# Changes to a minibinder against an Actinomycetes siderophore-interacting protein

Target, a siderophore-interacting protein from Actinomycetes (possibly one domain of it): MPKTSRGTTMHPISLREVNVVRTSDLTPGMRRVTLAGPQLDAFTSDNGLDQPAFRTDGFDDEIRLVFPHPGQSEPLLPVQIEGSVRPADEGRVLSRAYTVRRWDPARGELDVDFVKHGTGVATTWAERAEPGDGIHFFGP

Starting design, a 71-residue minibinder: ETFFLWLYIYIKKNGKEDSFIAYVSVDDRDNFSFNFDYDGKDYDVDFSDGEPSVYEKDDDGNEISIEIREV

Folding the sequences together gives this model.
């Protein structure tokens, strides 16, 4: 007999690289960044593992954006494994969870909203983001 | 109400260490269950009052430890 479900779902995790396609100041305190790129479709990771297309199952699903540590130009990335990621051998991966505000599969576009005027790594990145900028995230 | 949890799963088996991240959605963040496959074996994870317990179907049974932490 399977255990009574408590609404639990374990989601596969893919590490993806995307680019900023536009930004918009929604309010004086809120900035939307729109992300796109071929790794939002099914792709094969650098280490040869097939990754599914990006998907979201409902409201308030999350991704984790990956950032360089202060003073570094490149992030430490987690390592892709079957169905998940593991921490980098080199040190702590700096990541922040953000809500998928909108996923538009027809356009291949992913929106993330950032509070402005913060001092954290993610808000600082979002305030300076420009079309063409790359970023990694991991999530469903 | 749905909660989203990011979990580090640390496994030490026969002296070898590994880890990965699990992303789960639950309707009770303190009381839930899920399972995962690792190294060809199934593991059941059960949170009761926020405390994880992990179960493996492994005849060898000894020399495994699994630690789970929220990211």
């Amino acid at each position: 007999m399977p255990k009574t479900s408590r609404g639990t779902t374990m989601h596969p995790i893919s590490l993806r690289e995307v680019n900023v396609v536009r930004t918009s100041d929604l309010t004086p305190g809120m900035r939307r960044v729109t992300l796109a790129g071929p790794q939002l479709d099914a792709f094969t990771s650098d280490n040869g593992l097939d990754q599914p297309a990006f998907r979201t199952d409902g409201f308030d699903d999350e991704i984790r954006l990956v950032f360089p540590h202060p003073g570094q130009s490149e992030p430490l990335l987690p390592v892709q494994i079957e169905g998940s990621v593991r921490p980098a051998d080199e040190g702590r991966v700096l990541s922040r969870a953000y809500t998928v505000r909108r996923w538009d599969p027809a356009r291949g576009e992913l929106d993330v909203d950032f509070v402005k005027h913060g001092t954290g790594v993610a808000t600082t990145w979002a305030e300076r983001a420009e079309p063409g900028d790359g970023i990694h995230f991991f999530g469903p | 109400e749905t909660f989203f949890l990011w979990l580090y799963i640390y496994i030490k088996k026969n002296g070898k260490e590994d880890s990965f991240i699990a992303y789960v959605s639950v309707d009770d963040r303190d009381n839930f269950s899920f399972n995962f496959d690792y190294d060809g074996k199934d593991y059941d994870v059960d949170f009761s009052d926020g405390e994880p317990s992990v179960y493996e179907k492994d005849d060898d049974g000894n020399e495994i430890s699994i630690e789970i932490r929220e990211v």

The site spans the target's N-terminal segment from K3 to I13, an acidic stretch at D60, D61 and E62, and residues S84 to P87. The binder's second strand pairs with the target backbone, through I21 with target V85, and through Y23 and S25 with target H11 and T9. From the first strand, binder W6 hydrogen-bonds to target E62 and lies against target I63, R64 and F138.

All structures and binding outcomes here are computed, not measured. Each mutant is made from and compared with the template, meaning the best design so far. Changes always refer to binder residues.

## D27->A

D27->A comes out about level with the template in the prediction and is not kept. The loop aspartate rests against target R6 and G7, while alanine only grazes G7. The carboxylate forms no salt bridge with the arginine, which may be why it is dispensable.

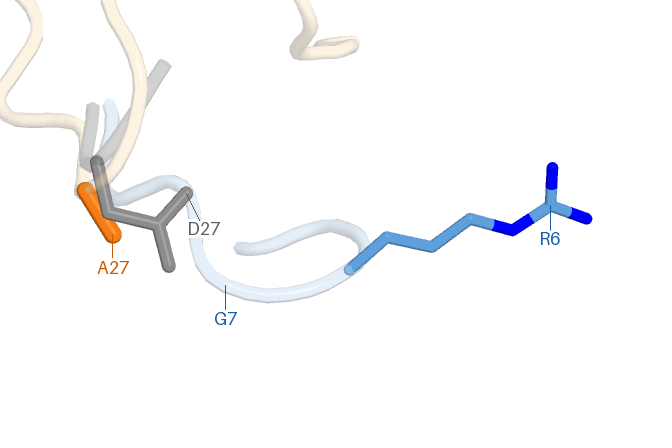
D27->A beside target R6 and G7, with the old side chain gray, the new one orange and target residues blue. In every panel, a dashed line is a polar contact in that particular model; the description keeps to bonds found in a majority of the models.

## F4->H, W6->N and V24->D

With F4->H, W6->N and V24->D, the mutant falls far behind in the prediction. It has no reliable placement on the target, so its contacts cannot be read. In the template, F4 covers target D60 and D61, W6 fills the space around target E62 to R64, and V24 meets target M10. Making all three more polar plausibly removes too much hydrophobic packing, though no single change can be blamed.

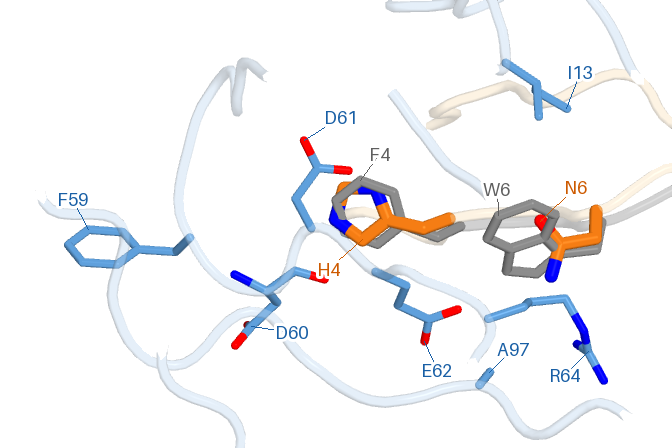
W6->N and F4->H, overlaid on the template's pose, near target D60, D61, E62 and R64.

## V24->L

V24->L comes out far ahead in the prediction and becomes the template. Both side chains sit on the second strand against target M10, and the longer leucine may fit the flexible, nonpolar methionine better. Elsewhere, binder F4 gains contact with target E62 and binder S33 hydrogen-bonds to the backbone of target S5, so part of the benefit may be indirect.

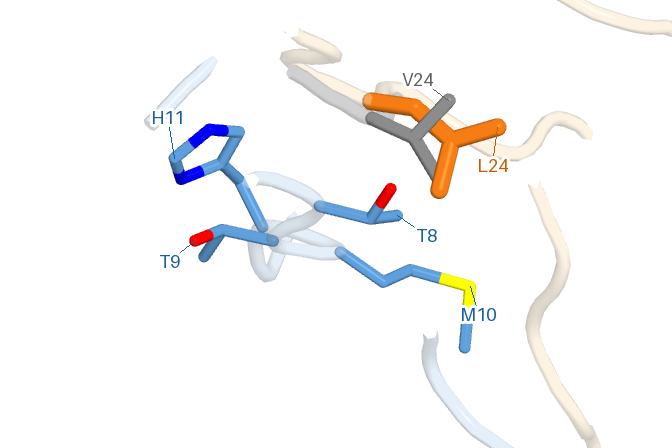
V24->L alongside target T8, T9, M10 and H11.

## F32->L, F34->M and K57->M

The prediction puts F32->L, F34->M and K57->M together behind the template. Loop residue 32 loses its light touch on target S5, and third-strand M34 only brushes target M10, where phenylalanine packed. M57 removes a positive charge near target K3, but any relief is insufficient. Binder S33 also loses backbone hydrogen bonds to target S5, suggesting a rearrangement around the target's N-terminus.

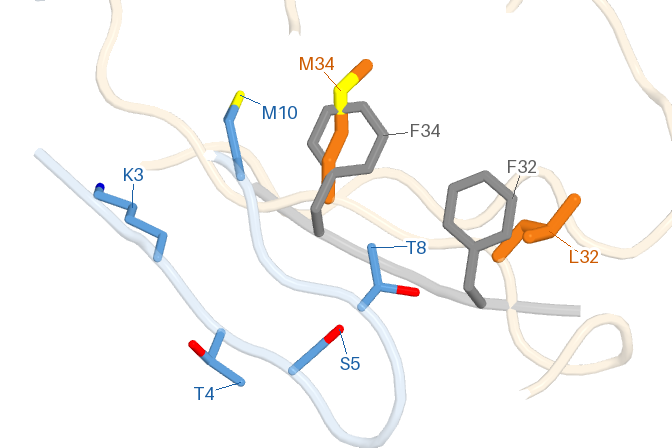
F34->M and F32->L near target S5, T8 and M10.

## F4->P, S25->Q and D46->F

The mutant carrying F4->P, S25->Q and D46->F lands far behind in the prediction, with an uncertain binding position. Proline lacks a backbone NH and could disrupt the first strand beside target D60 to E62. Glutamine may be too long to reproduce the serine's hydrogen bond to target H11. D46 has no stable target contact in the template. The three effects cannot be separated.

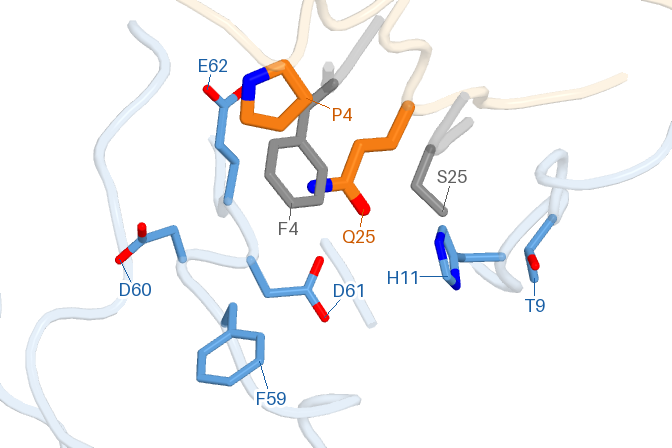
S25->Q and F4->P, superimposed on the template's pose, near target T9, H11 and D60 to E62.

## F20->V

On its own, F20->V leaves the design far behind in the prediction. The second-strand phenylalanine only skims target I81, S84, V85 and R86. Valine packs against target I81, while binder S33 loses hydrogen bonds to target S5. The local contacts do not explain so large a drop; the ring may help hold the binder's shape.

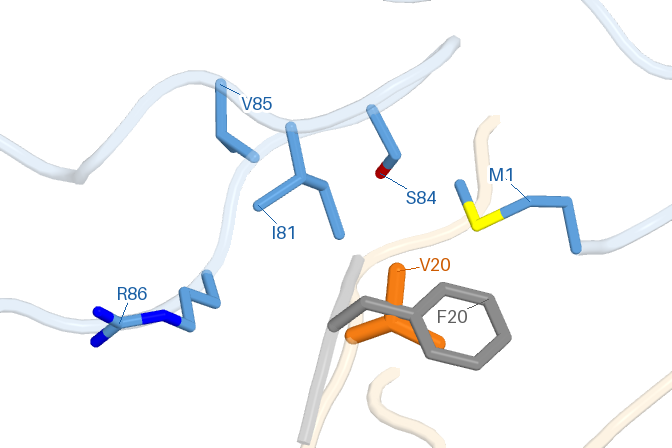
F20->V facing target I81, S84, V85 and R86.

## F4->K, S19->M and F34->D

Combining F4->K, S19->M and F34->D gives a mutant that finishes far behind in the prediction. K4 keeps the contacts with target D60 to E62 and adds a salt bridge to D61, and M19 sits on target P87 as serine did. D34 trades target M10 for T8, and binder S33 loses bonds to target S5. Replacing an aromatic neighbor of methionine with a charge is a plausible cost, but is not tested alone.

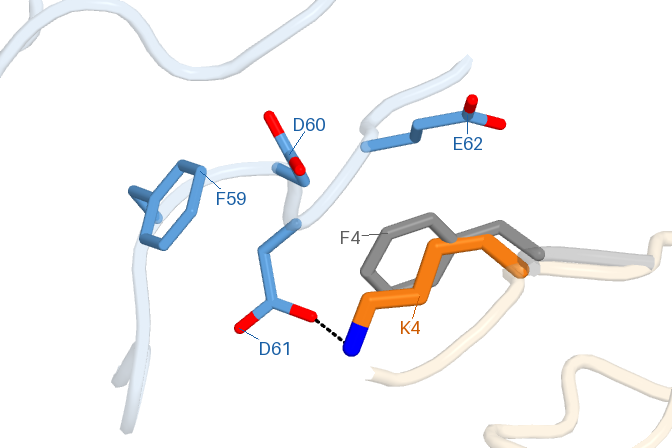
F4->K beside target F59, D60, D61 and E62.

## S19->E

S19->E trails the template in the prediction. Early in the second strand, glutamate meets target P87 just as serine does, and proline offers its charge no partner. The distant bonds from binder S33 to target S5 also disappear, for no evident local reason.

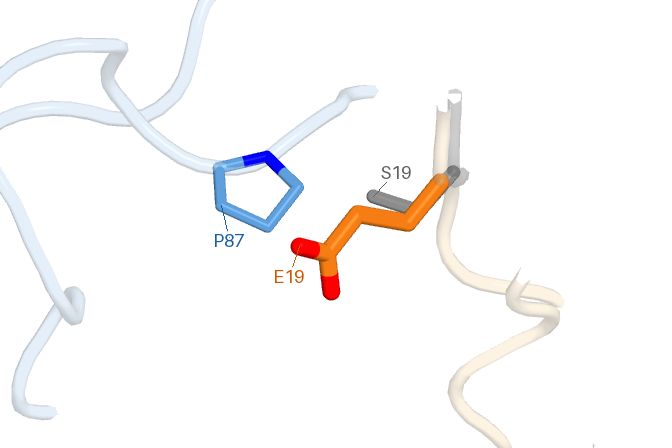
S19->E next to target P87.

## S19->I

In the prediction, S19->I comes out behind. Isoleucine keeps the contact with target P87, and binder S33 again loses its bonds to target S5. Since both a charged and a hydrophobic replacement lose ground, the position may simply prefer a small side chain.

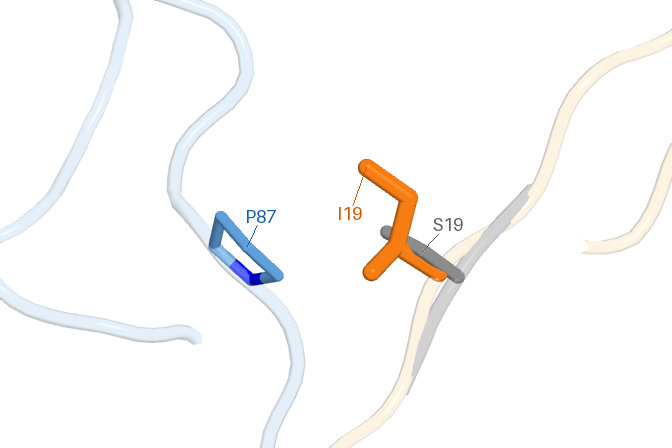
S19->I next to target P87.

## F32->L

Taken alone, F32->L slips behind in the prediction. Leucine still grazes target T8 but no longer S5. Binder S33 exchanges its backbone bonds to target S5 for one to T8, and binder L24 replaces V26 against target T8. This resembles the earlier triple mutant containing F32->L, and suggests that the ring helps position the target's N-terminal segment.

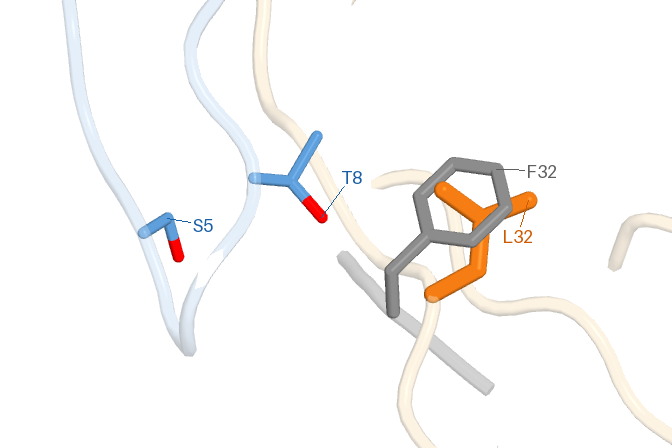
F32->L near target S5 and T8.

## V71->E

The prediction scarcely separates V71->E from the template, which stays as it is. The C-terminal valine packs against target R64. Glutamate could in principle pair with that arginine, but makes only glancing contact and no salt bridge.

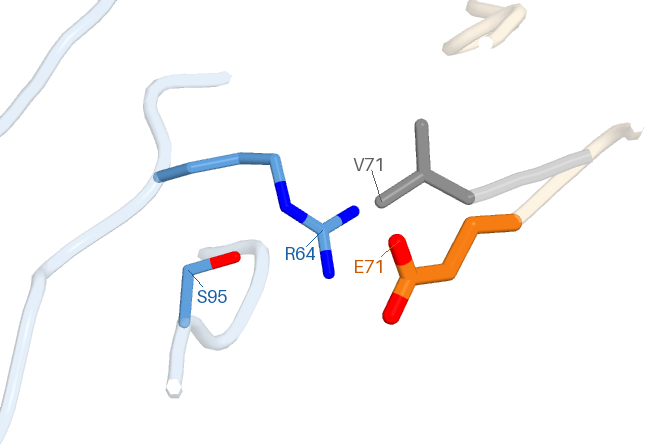
V71->E near target R64 and S95.

## F20->D

F20->D ends up far behind in the prediction. Aspartate gains a hydrogen bond to target S84, but binder I21 loses contact with target I13, and binder V71 with target R64. Valine and aspartate both do poorly here despite each making a firmer contact, which suggests that the bulk or aromatic shape of F20 matters.

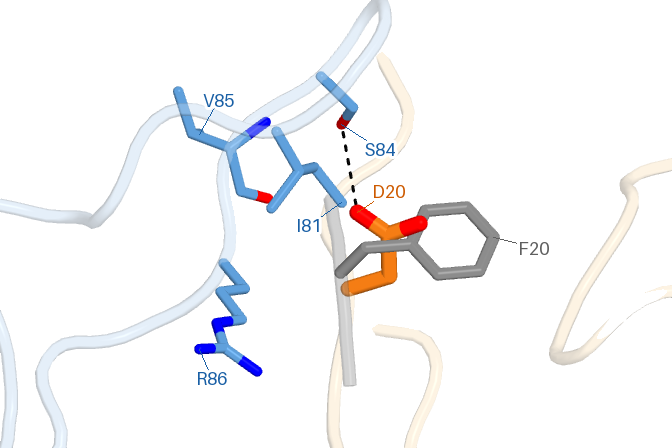
F20->D facing target I81, S84, V85 and R86.

## S33->T

The conservative change S33->T comes out behind in the prediction. On the third strand, serine hydrogen-bonds to the backbone of target K3 and S5 and pairs its own backbone with S5. Threonine retains a side-chain bond to target S5, but its backbone bonds to target T8 instead. The added methyl group may hinder the close approach that serine allows.

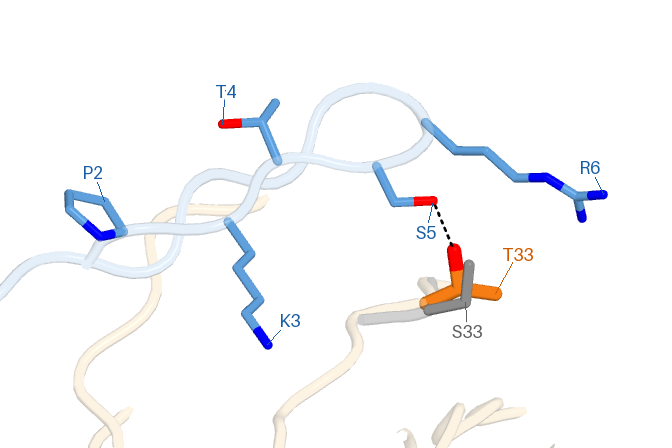
S33->T beside target K3, T4, S5 and R6.

## I21->F, S33->E and F36->L

Together, I21->F, S33->E and F36->L put the design behind in the prediction. F21 preserves the backbone bonds to target S84 and V85 but loses target I13. E33 gives up the bonds to target K3 and S5 for a backbone bond to T8, and L36 loses a faint contact with target M10. Binder W6 and F20 gain packing while F4, S19 and V71 lose some, so the cause is unresolved.

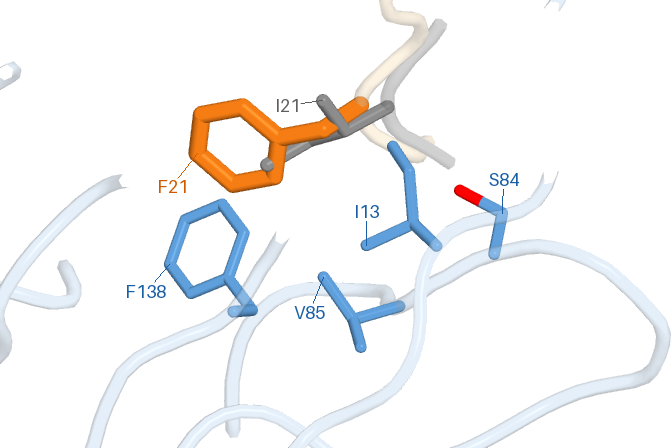
I21->F among target I13, S84, V85 and F138.

## F36->I

F36->I also falls behind the template in the prediction. The third-strand phenylalanine just reaches target M10, whereas isoleucine has no lasting target contact, and binder S33 loses bonds to target S5. The ring may support the packing around the methionine more than its slight contact suggests.

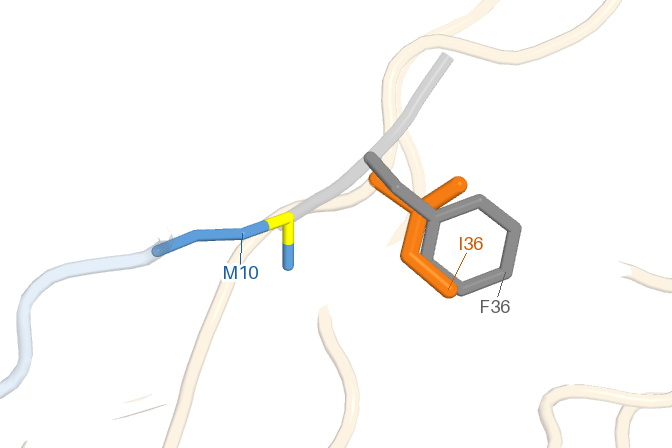
F36->I near target M10.

## F4->K, Y38->F and V71->I

With F4->K, Y38->F and V71->I, the mutant comes out ahead in the prediction and becomes the template. K4 packs on target D60 and E62 and forms a salt bridge with D61, a natural match for this acidic patch. Residue 38 has no stable target contact before or after, and I71 meets target R64 as valine did.

Binder D18 regains a salt bridge to target R86 seen in the starting design, while binder I21 loses target F138 and binder S33 loses a bond to target S5. The lysine is an appealing explanation, but it is never isolated and also appears in a mutant that falls far behind.

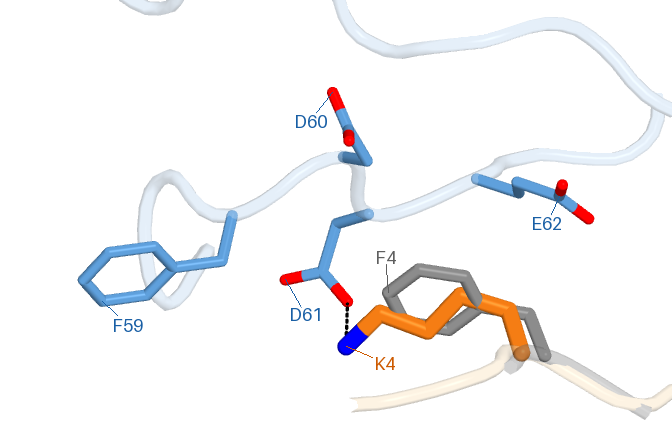
F4->K against target F59, D60, D61 and E62.

## D37->S

D37->S makes essentially no difference in the prediction and is not kept. Neither side chain at this third-strand position holds a contact with the target, consistent with the charge being unimportant to the interface.

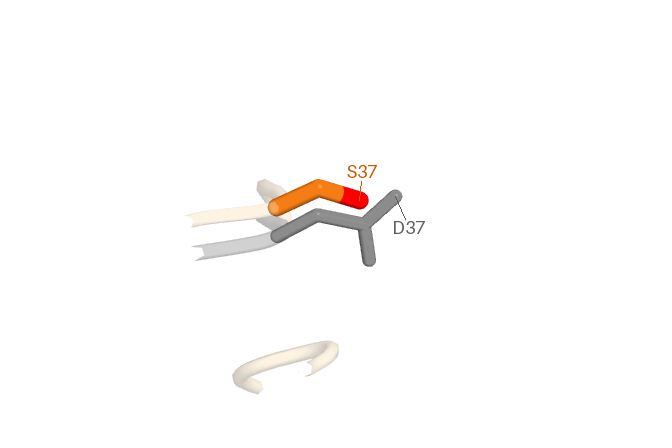
D37->S, with no target residue close enough to be drawn.

## What the target asks of a binder

The best design carries F4->K, V24->L, Y38->F and V71->I. It comes out far ahead of the start in the prediction, with a confidently modelled interface.

Final design: ETFKLWLYIYIKKNGKEDSFIAYLSVDDRDNFSFNFDFDGKDYDVDFSDGEPSVYEKDDDGNEISIEIREI

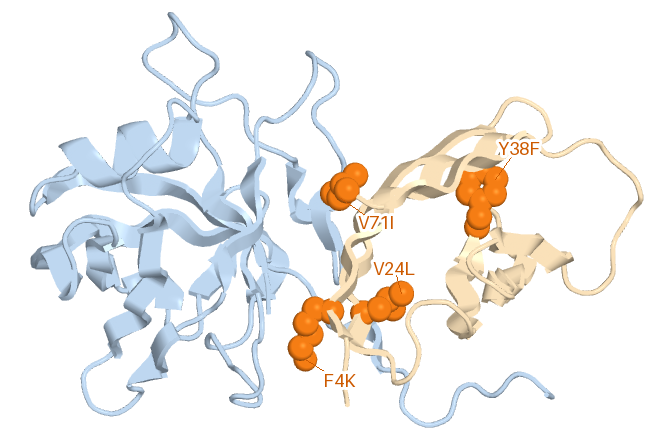
The final complex, with the target pale blue, the binder pale orange and side chains that differ from the start as orange spheres.

The predictions favor a binder whose second strand pairs with the target through I21, Y23 and S25. Binder Y23 also hydrogen-bonds to target D61 and E62, and binder W6 supplies a broad ring against target E62 to R64 and F138. These contacts persist from start to finish, although none of these residues is tested alone.

The clearest preference is for leucine over valine at binder position 24, against target M10, with F34 alongside. Lysine at position 4 and aspartate at 18 complement target D61 and R86, though their individual contributions are unknown. Phenylalanine is favored at 20, 32 and 36, and serine at 19 and 33. Positions 27, 37 and 71 tolerate the changes tried.

The predictions argue against shrinking those phenylalanines, however light their contacts look, and against enlarging those serines. Charges beside target M10 and proline in the first strand are also best avoided, on the weaker evidence of combined changes.